Scientist: This site on ClpS, a Clp protease adapter from Campylobacterota, mixes greasy helical side chains with polar, partly acidic loops. How does a nanobody cover the first without burying the second unpaired?

The target is MSNEIEIELNEDLEVEEPKKYNVFLLNDDYSTMDFVIDVLVKVFRKTNSEAETIMLNIHNNGKGLCGVYSFEIASTKVAQVKTMSREKGFPLKAVMEEE

The starting nanobody is QVQLVESGGGLVQAGGSLRLSCAASRRTTRLFAMAWFRQAPGKEREFVAKILSVNGETTYGDSVKGRFTISRDNAEYLVYLQMDSLKPEDTAVYYCAATTGLGNPDTEEGYQYWGQGTQVTVSS

The two are predicted to dock like this:
């Protein structure tokens, strides 16, 4: 029986899984339904049906969960929303928070 | 960019019924909500009812719950207000309103597009 194999198994068992981050879209008074759906489809790869559900959560609850990602991917998604919003002239914001 | 045209207003006796219609013109952007507001002489514009385009969810002002019904034609941008058990207090100009945004659709500030209004007069 190899001690290296057992040590490697123990290190694998002790390896902390990468932290995950929730990404939300926040409600505002000006972003249109069509723009919010476009963001959810293009940035978050949602189907139209999924995007409509998330949009209603944004409307009803003030925010809607768009996905759960690694830190780097979540940061990229937040930046993509900021870029699209700026380009189209909408105040839509995304935020990320640790799961 | 959205034009709203109300119709169906008129004179009706108390206890009677009336159906208002609102047609929304062609637009480049989908409407999120359509609503009815009303304004009686000397009063502020009051929320009556709204309907969401996505799921058809409806909301009513307290003074009209149980008497008024908002509905829409799924194939067209037509919104209706069925008004039953009408009272003299329902006398007002009724306005159709619409918004493309997800904001607060229960107040007049949440709506960007407004019709010219249709008069409803309920006689005793």
């Amino acid at each position: 029986m190899s001690n290296e194999i057992e040590i490697e198994l123990n290190e694998d068992l002790e390896v902390e899984e990468p932290k995950k981050y929730n990404v939300f879209l926040l409600n505002d008074d000006y972003s249109t339904m069509d723009f919010v759906i476009d963001v959810l489809v293009k940035v978050f790869r949602k189907t139209n049906s999924e995007a409509e559900t998330i949009m209603l959560n944004i409307h009803n609850n003030g925010k809607g969960l768009c996905g759960v990602y690694s830190f780097e991917i979540a940061s990229t998604k937040v930046a993509q929303v900021k870029t699209m919003s700026r380009e189209k002239g909408f105040p839509l914001k995304a935020v990320m928070e640790e799961e | 960019q959205v034009q709203l045209v109300e119709s169906g207003g008129g004179l009706v006796q108390a206890g009677g019924s009336l159906r208002l219609s609102c047609a929304a013109s062609r637009r480049t952007t989908r409407l999120f909500a359509m609503a009815w507001f009303r304004q009686a002489p000397g009063k502020e514009r009051e929320f009556v009812a709204k309907i969401l385009s996505v799921n058809g969810e409806t909301t009513y002002g307290d003074s009209v719950k149980g008497r008024f019904t908002i509905s829409r034609d799924n194939a067209e941008y037509l919104v209706y207000l069925q008004m039953d058990s009408l009272k003299p207090e329902d006398t007002a100009v009724y306005y159709c309103a619409a918004t493309t945004g997800l904001g607060n659709p229960d107040t007049e500030e949440g709506y960007q597009y407004w019709g010219q209004g249709t008069q409803v007069t309920v006689s005793s």

Colleague: We can judge that only by calculation, since all structures and effects here are predictions with no experimental confirmation. Numbering runs sequentially along each chain, not by an antibody scheme. At the start, the binder's CDR1 lies against target M33 and D34, CDR2 against the helix carrying E52, M55 and L56, and CDR3 reaches from the loop around S31 to H59.

Scientist: Can the candidate with L102I, in CDR3, out-bind the starting sequence?

Colleague: Yes, by a wide predicted margin, and it becomes the parent sequence. Like leucine, isoleucine touches target M33, V36 and M55 and makes backbone hydrogen bonds to S31 and H59, but it also reaches I58. A bond to target N27 goes, as does binder P105's contact with H59. Branching nearer the backbone probably suits this hydrophobic pocket.

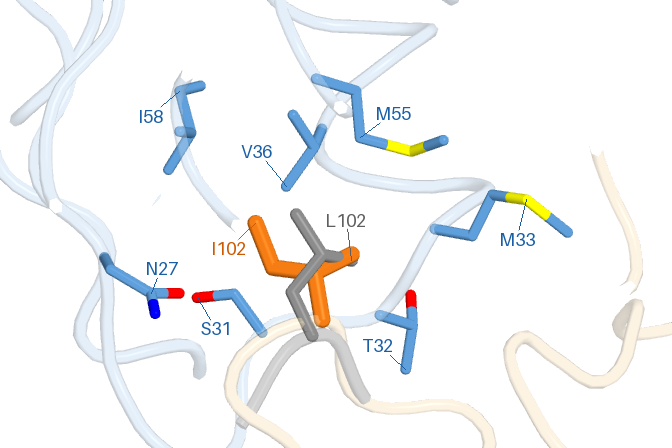
L102I, old side chain gray and new orange, with target residues including M33, V36, M55 and I58 in blue. In every panel, a dashed line is a polar contact in that particular model; the text follows the consensus of the predictions, so the two can differ.

Scientist: What does V54I, in CDR2, do to complex formation?

Colleague: It is predicted to disfavour it. Valine rests on target M33, E52 and M55, and isoleucine adds L56. An extra contact need not be a better fit, and the added carbon may crowd the helix.

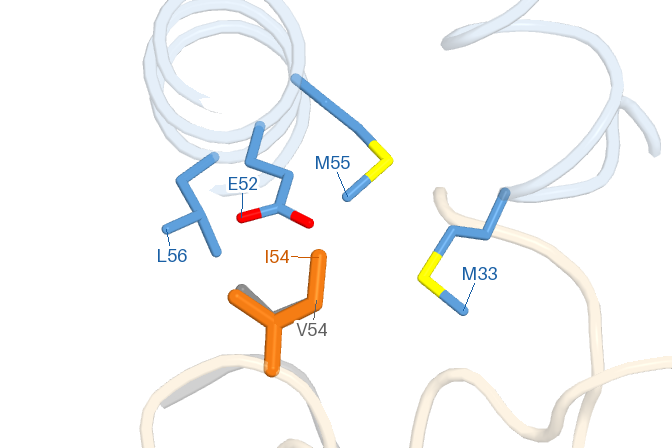
V54I beside target M33, E52, M55 and L56.

Scientist: Is F32G, in CDR1, an improvement on the parent sequence?

Colleague: No, it's a large step backward in predicted binding. The phenylalanine ring spans target M33, M55 and H59. With glycine there is no reliable placement of the binder, which suggests the ring anchors it.

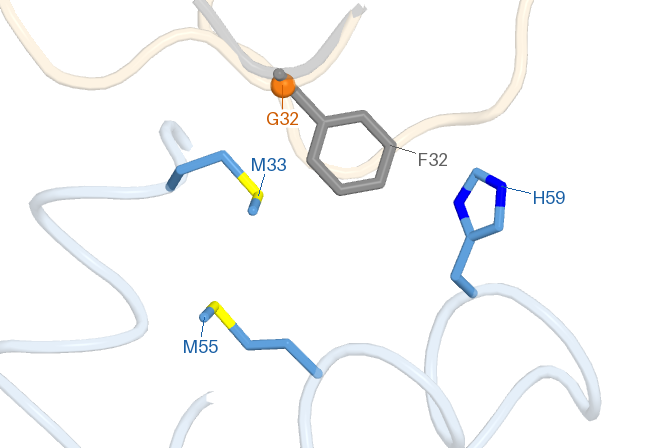
F32G with target M33, M55 and H59.

Scientist: How should V54W rank against the parent sequence?

Colleague: Far below it in the predictions. Tryptophan touches the same target residues as valine, M33, E52 and M55. Its bulky indole finds no new partner and is plausibly hard to accommodate.

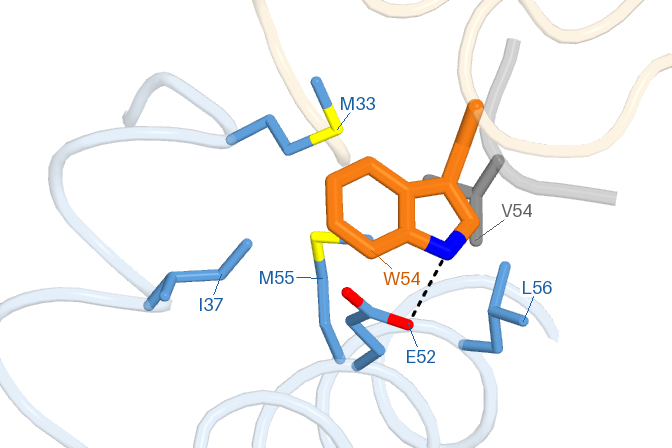
V54W among target M33, I37, E52, M55 and L56.

Scientist: Can I102M beat the parent sequence?

Colleague: No, it is predicted to fall far short. Methionine keeps both backbone bonds and target V36 and I58, but trades M33 and M55 for polar N27. A flexible, unbranched chain seems to fill the pocket poorly despite being hydrophobic.

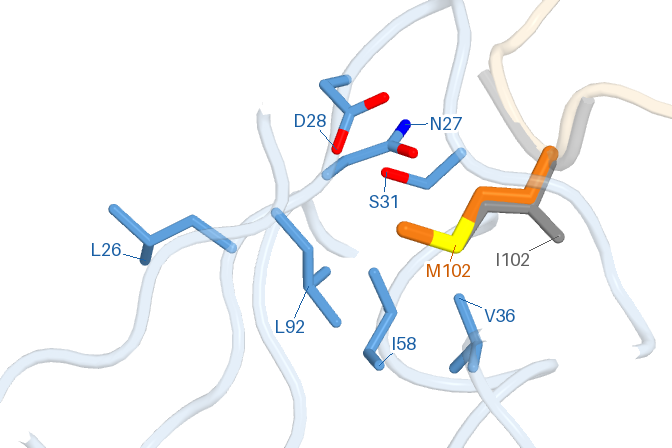
I102M with target residues including N27, V36 and I58.

Scientist: What do you expect from E57V, in CDR2?

Colleague: Complex formation is predicted to be unaffected. Glutamate only grazes target N60, and valine has no lasting contact, so the charge appears to contribute little.

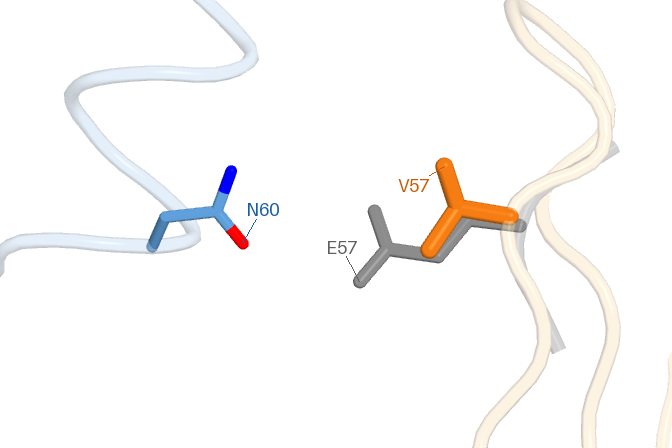
E57V near target N60.

Scientist: Does K50T, also in CDR2, improve binding?

Colleague: No, the prediction is a step backward. Lysine just brushes target H59, and threonine makes no stable contact. Binder P105 regains H59, while binder G103 loses its backbone bond with target D28. Lysine may therefore help position CDR3.

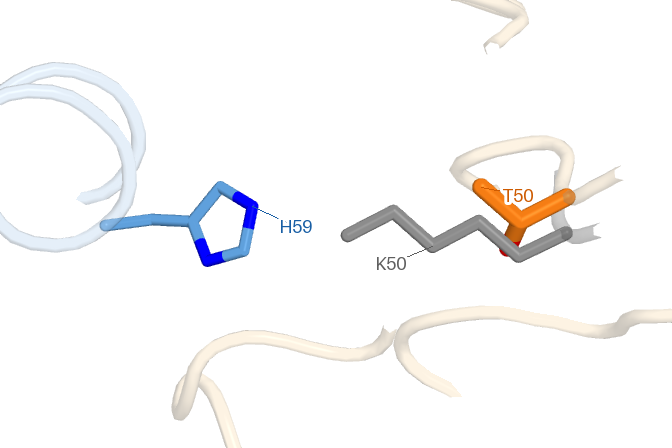
K50T near target H59.

Scientist: Where does I102Y rank?

Colleague: Far below the parent sequence in predicted binding. Tyrosine keeps the backbone bonds, adds a hydrogen bond to the backbone of target L26, and packs against N27, D28 and S31 as well as V36, M55 and I58. But it loses M33, as methionine does. Pushing a large ring against the polar loop may cost more than the new contacts return.

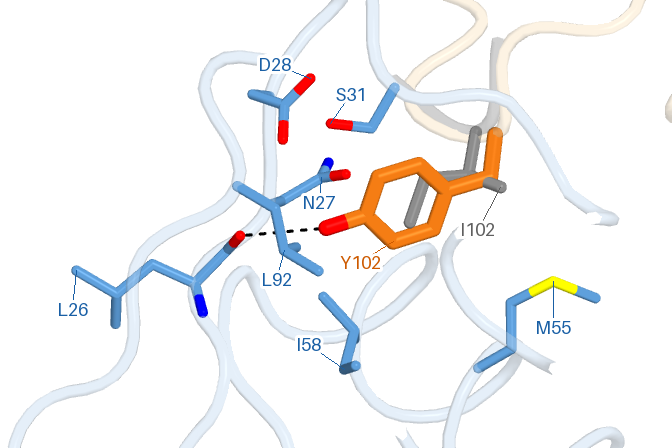
I102Y with target residues including L26, N27, D28 and I58.

Scientist: Can V54L out-bind the parent sequence?

Colleague: No, it is predicted to fall short. Like isoleucine, leucine adds target L56 to valine's contacts. With three larger side chains faring worse, I infer that room here is limited.

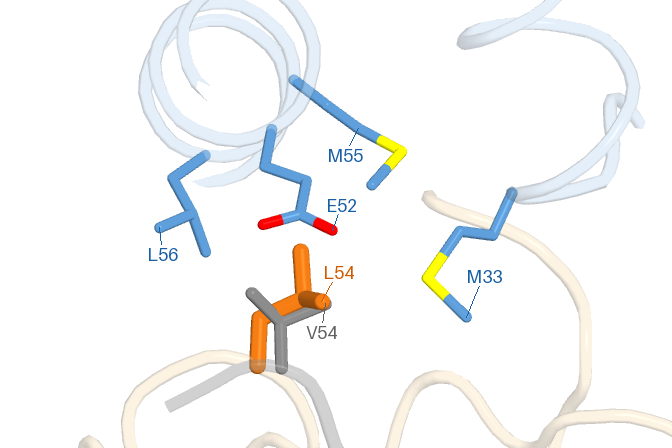
V54L beside target M33, E52, M55 and L56.

Scientist: How does G103L, in CDR3, affect complex formation?

Colleague: It is predicted to be strongly disfavoured. Glycine makes a backbone-to-backbone hydrogen bond with target D28. Leucine loses it and lies against N27, D28 and D29, poor company for a greasy group. The loop may also need a conformation that glycine adopts more easily.

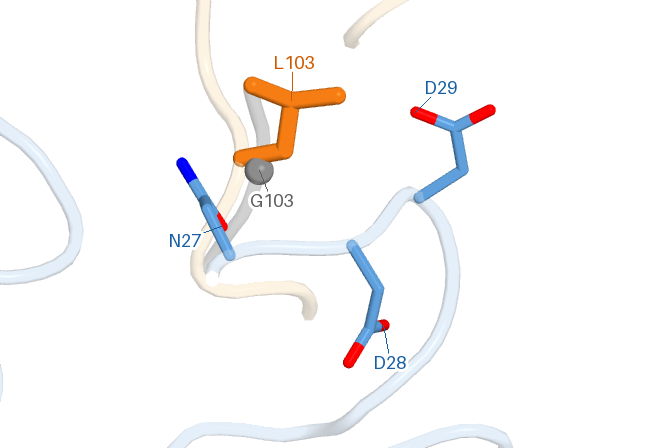
G103L against target N27, D28 and D29.

Scientist: Is K50I an improvement?

Colleague: No, it's a predicted setback. Lysine's glancing contact with target H59 disappears, and nothing replaces it. So small a change doesn't explain the result, though both short, uncharged replacements fare worse.

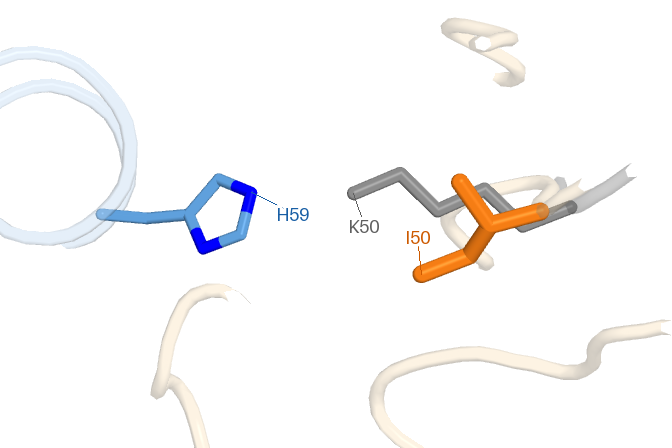
K50I near target H59.

Scientist: How would you rank F32L?

Colleague: Far below the parent sequence, by prediction. As with glycine, the complex has no trustworthy arrangement. Hydrophobicity alone seems insufficient, and bridging target M33, M55 and H59 probably takes the ring's broad, flat face.

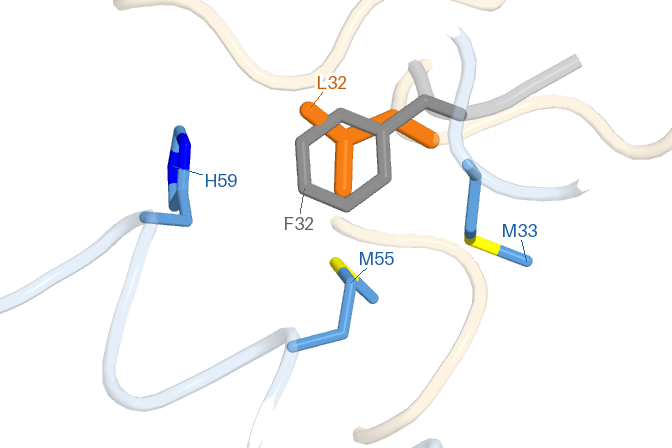
F32L with target M33, M55 and H59.

Scientist: Can T28R, in CDR1, outdo the parent sequence?

Colleague: No, the predictions tie. Threonine scarcely meets target D34, and arginine settles on no partner. A positive charge near an acidic residue doesn't guarantee a salt bridge.

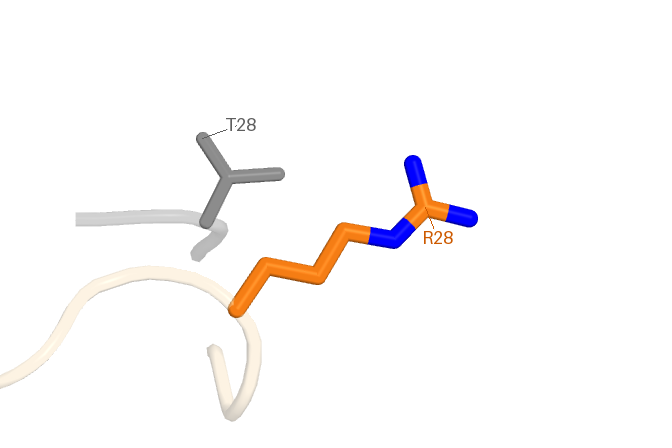
T28R, with no target residue close enough to be drawn.

Scientist: What is the outlook for G101R, in CDR3?

Colleague: Complex formation is predicted to be favoured, so this candidate, carrying L102I+G101R, becomes the parent sequence. Glycine only skims target S31 and T32, whereas arginine packs against Y30. Its long chain and flat, charged tip suit an aromatic ring, which likely supplies the gain.

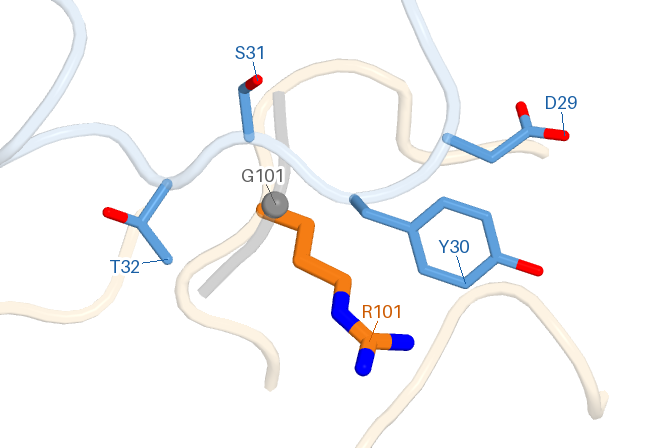
G101R with target D29, Y30, S31 and T32.

Scientist: Is L52I, in CDR2, better than this parent sequence?

Colleague: No, it's on par in predicted binding. Both isomers sit at the fringe of target L56 and H59, where moving a branch apparently matters little.

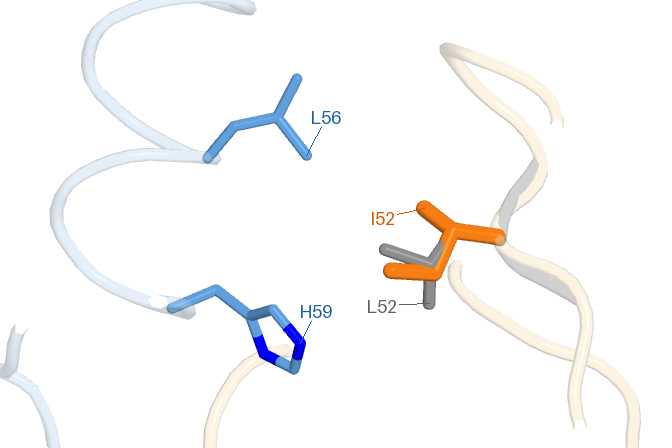
L52I near target L56 and H59.

Scientist: Where does R30Q, in CDR1, stand?

Colleague: Level with the parent sequence in the predictions. Arginine touches target M33 and forms a salt bridge with D34, while glutamine keeps only M33. The ion pair may be worth little because water competes for both charges.

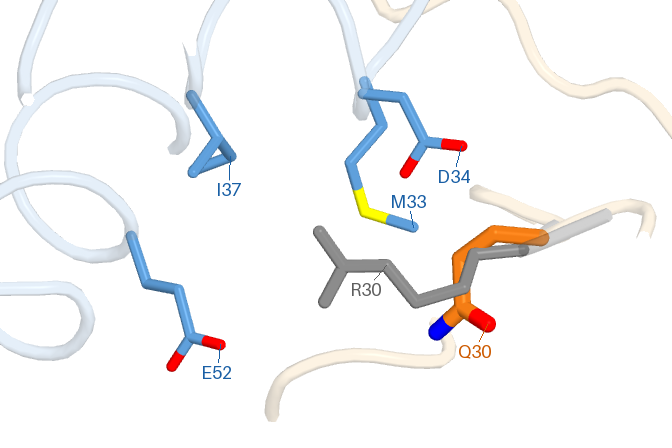
R30Q with target M33, D34, I37 and E52.

Scientist: Can K50R out-bind the parent sequence?

Colleague: No, a tie is predicted. Arginine brushes target H59 just as lysine does. Set against threonine and isoleucine, this suggests that length, positive charge or both matter here.

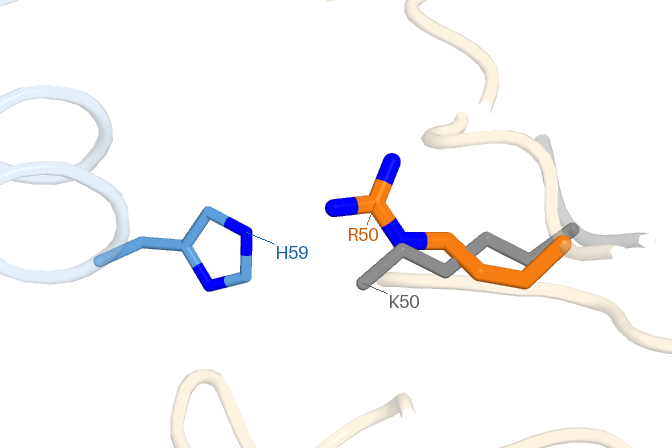
K50R near target H59.

Scientist: What does N55S, in CDR2, do to the complex?

Colleague: It is predicted to leave its formation unaffected. Serine keeps asparagine's contact with target L56, so the amide seems dispensable.

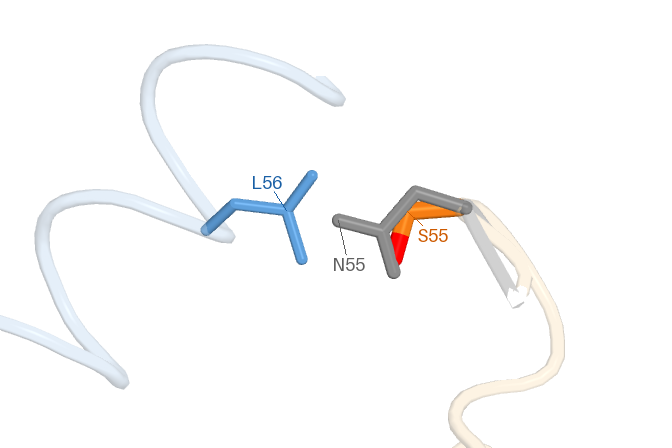
N55S beside target L56.

Scientist: Is T100Y, in CDR3, an improvement?

Colleague: No, predicted binding is on par. Both residues pack against target T32 and make a backbone-to-backbone hydrogen bond with M33. That bond needs no particular side chain, and the ring adds no partner.

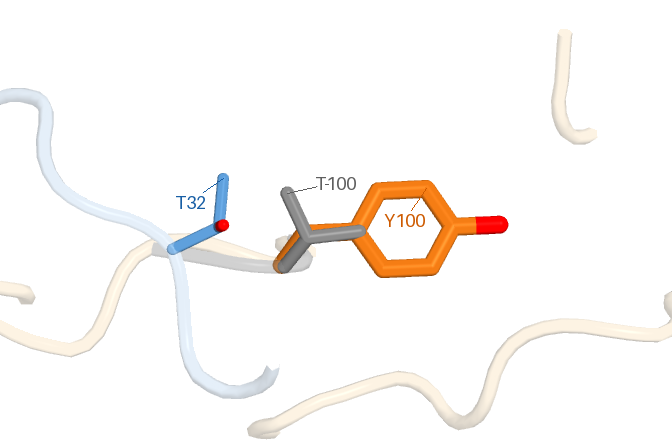
T100Y beside target T32.

Scientist: Which candidate is best overall?

Colleague: The one with L102I+G101R, whose interface is confidently modelled and whose predicted binding is far better than the starting sequence's.

Its sequence is QVQLVESGGGLVQAGGSLRLSCAASRRTTRLFAMAWFRQAPGKEREFVAKILSVNGETTYGDSVKGRFTISRDNAEYLVYLQMDSLKPEDTAVYYCAATTRIGNPDTEEGYQYWGQGTQVTVSS

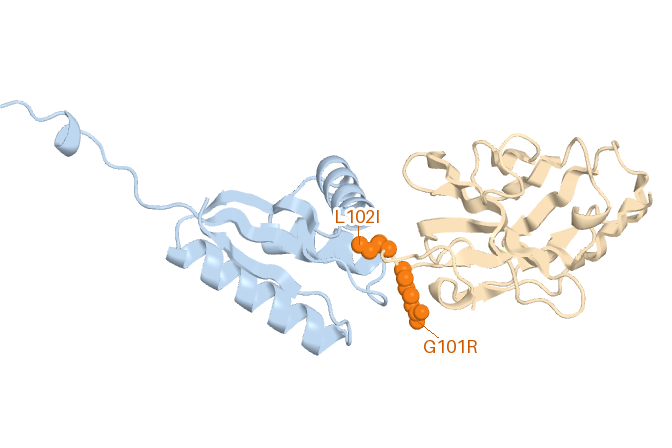
The whole final complex, target pale blue and binder pale orange, with side chains that differ from the start as orange spheres.

Scientist: So what does this target want from a binder?

Colleague: The predictions favor a closely fitted hydrophobic core around target M33 and M55. In the binder, that means isoleucine at 102 reaching target V36 and I58, phenylalanine at 32, and a compact valine at 54. Around the core, they favor arginine at 101 against target Y30, glycine at 103 beside the acidic loop, and lysine or arginine at 50. Binder positions 100, 102 and 103 also supply backbone hydrogen bonds, while 28, 30, 52, 55, 57 and 100 each tolerate the one edit tried.

They argue against enlarging 54, removing the ring at 32, putting methionine or tyrosine at 102, placing a short, uncharged residue at 50, or pressing a greasy side chain at 103 into the target's polar loop.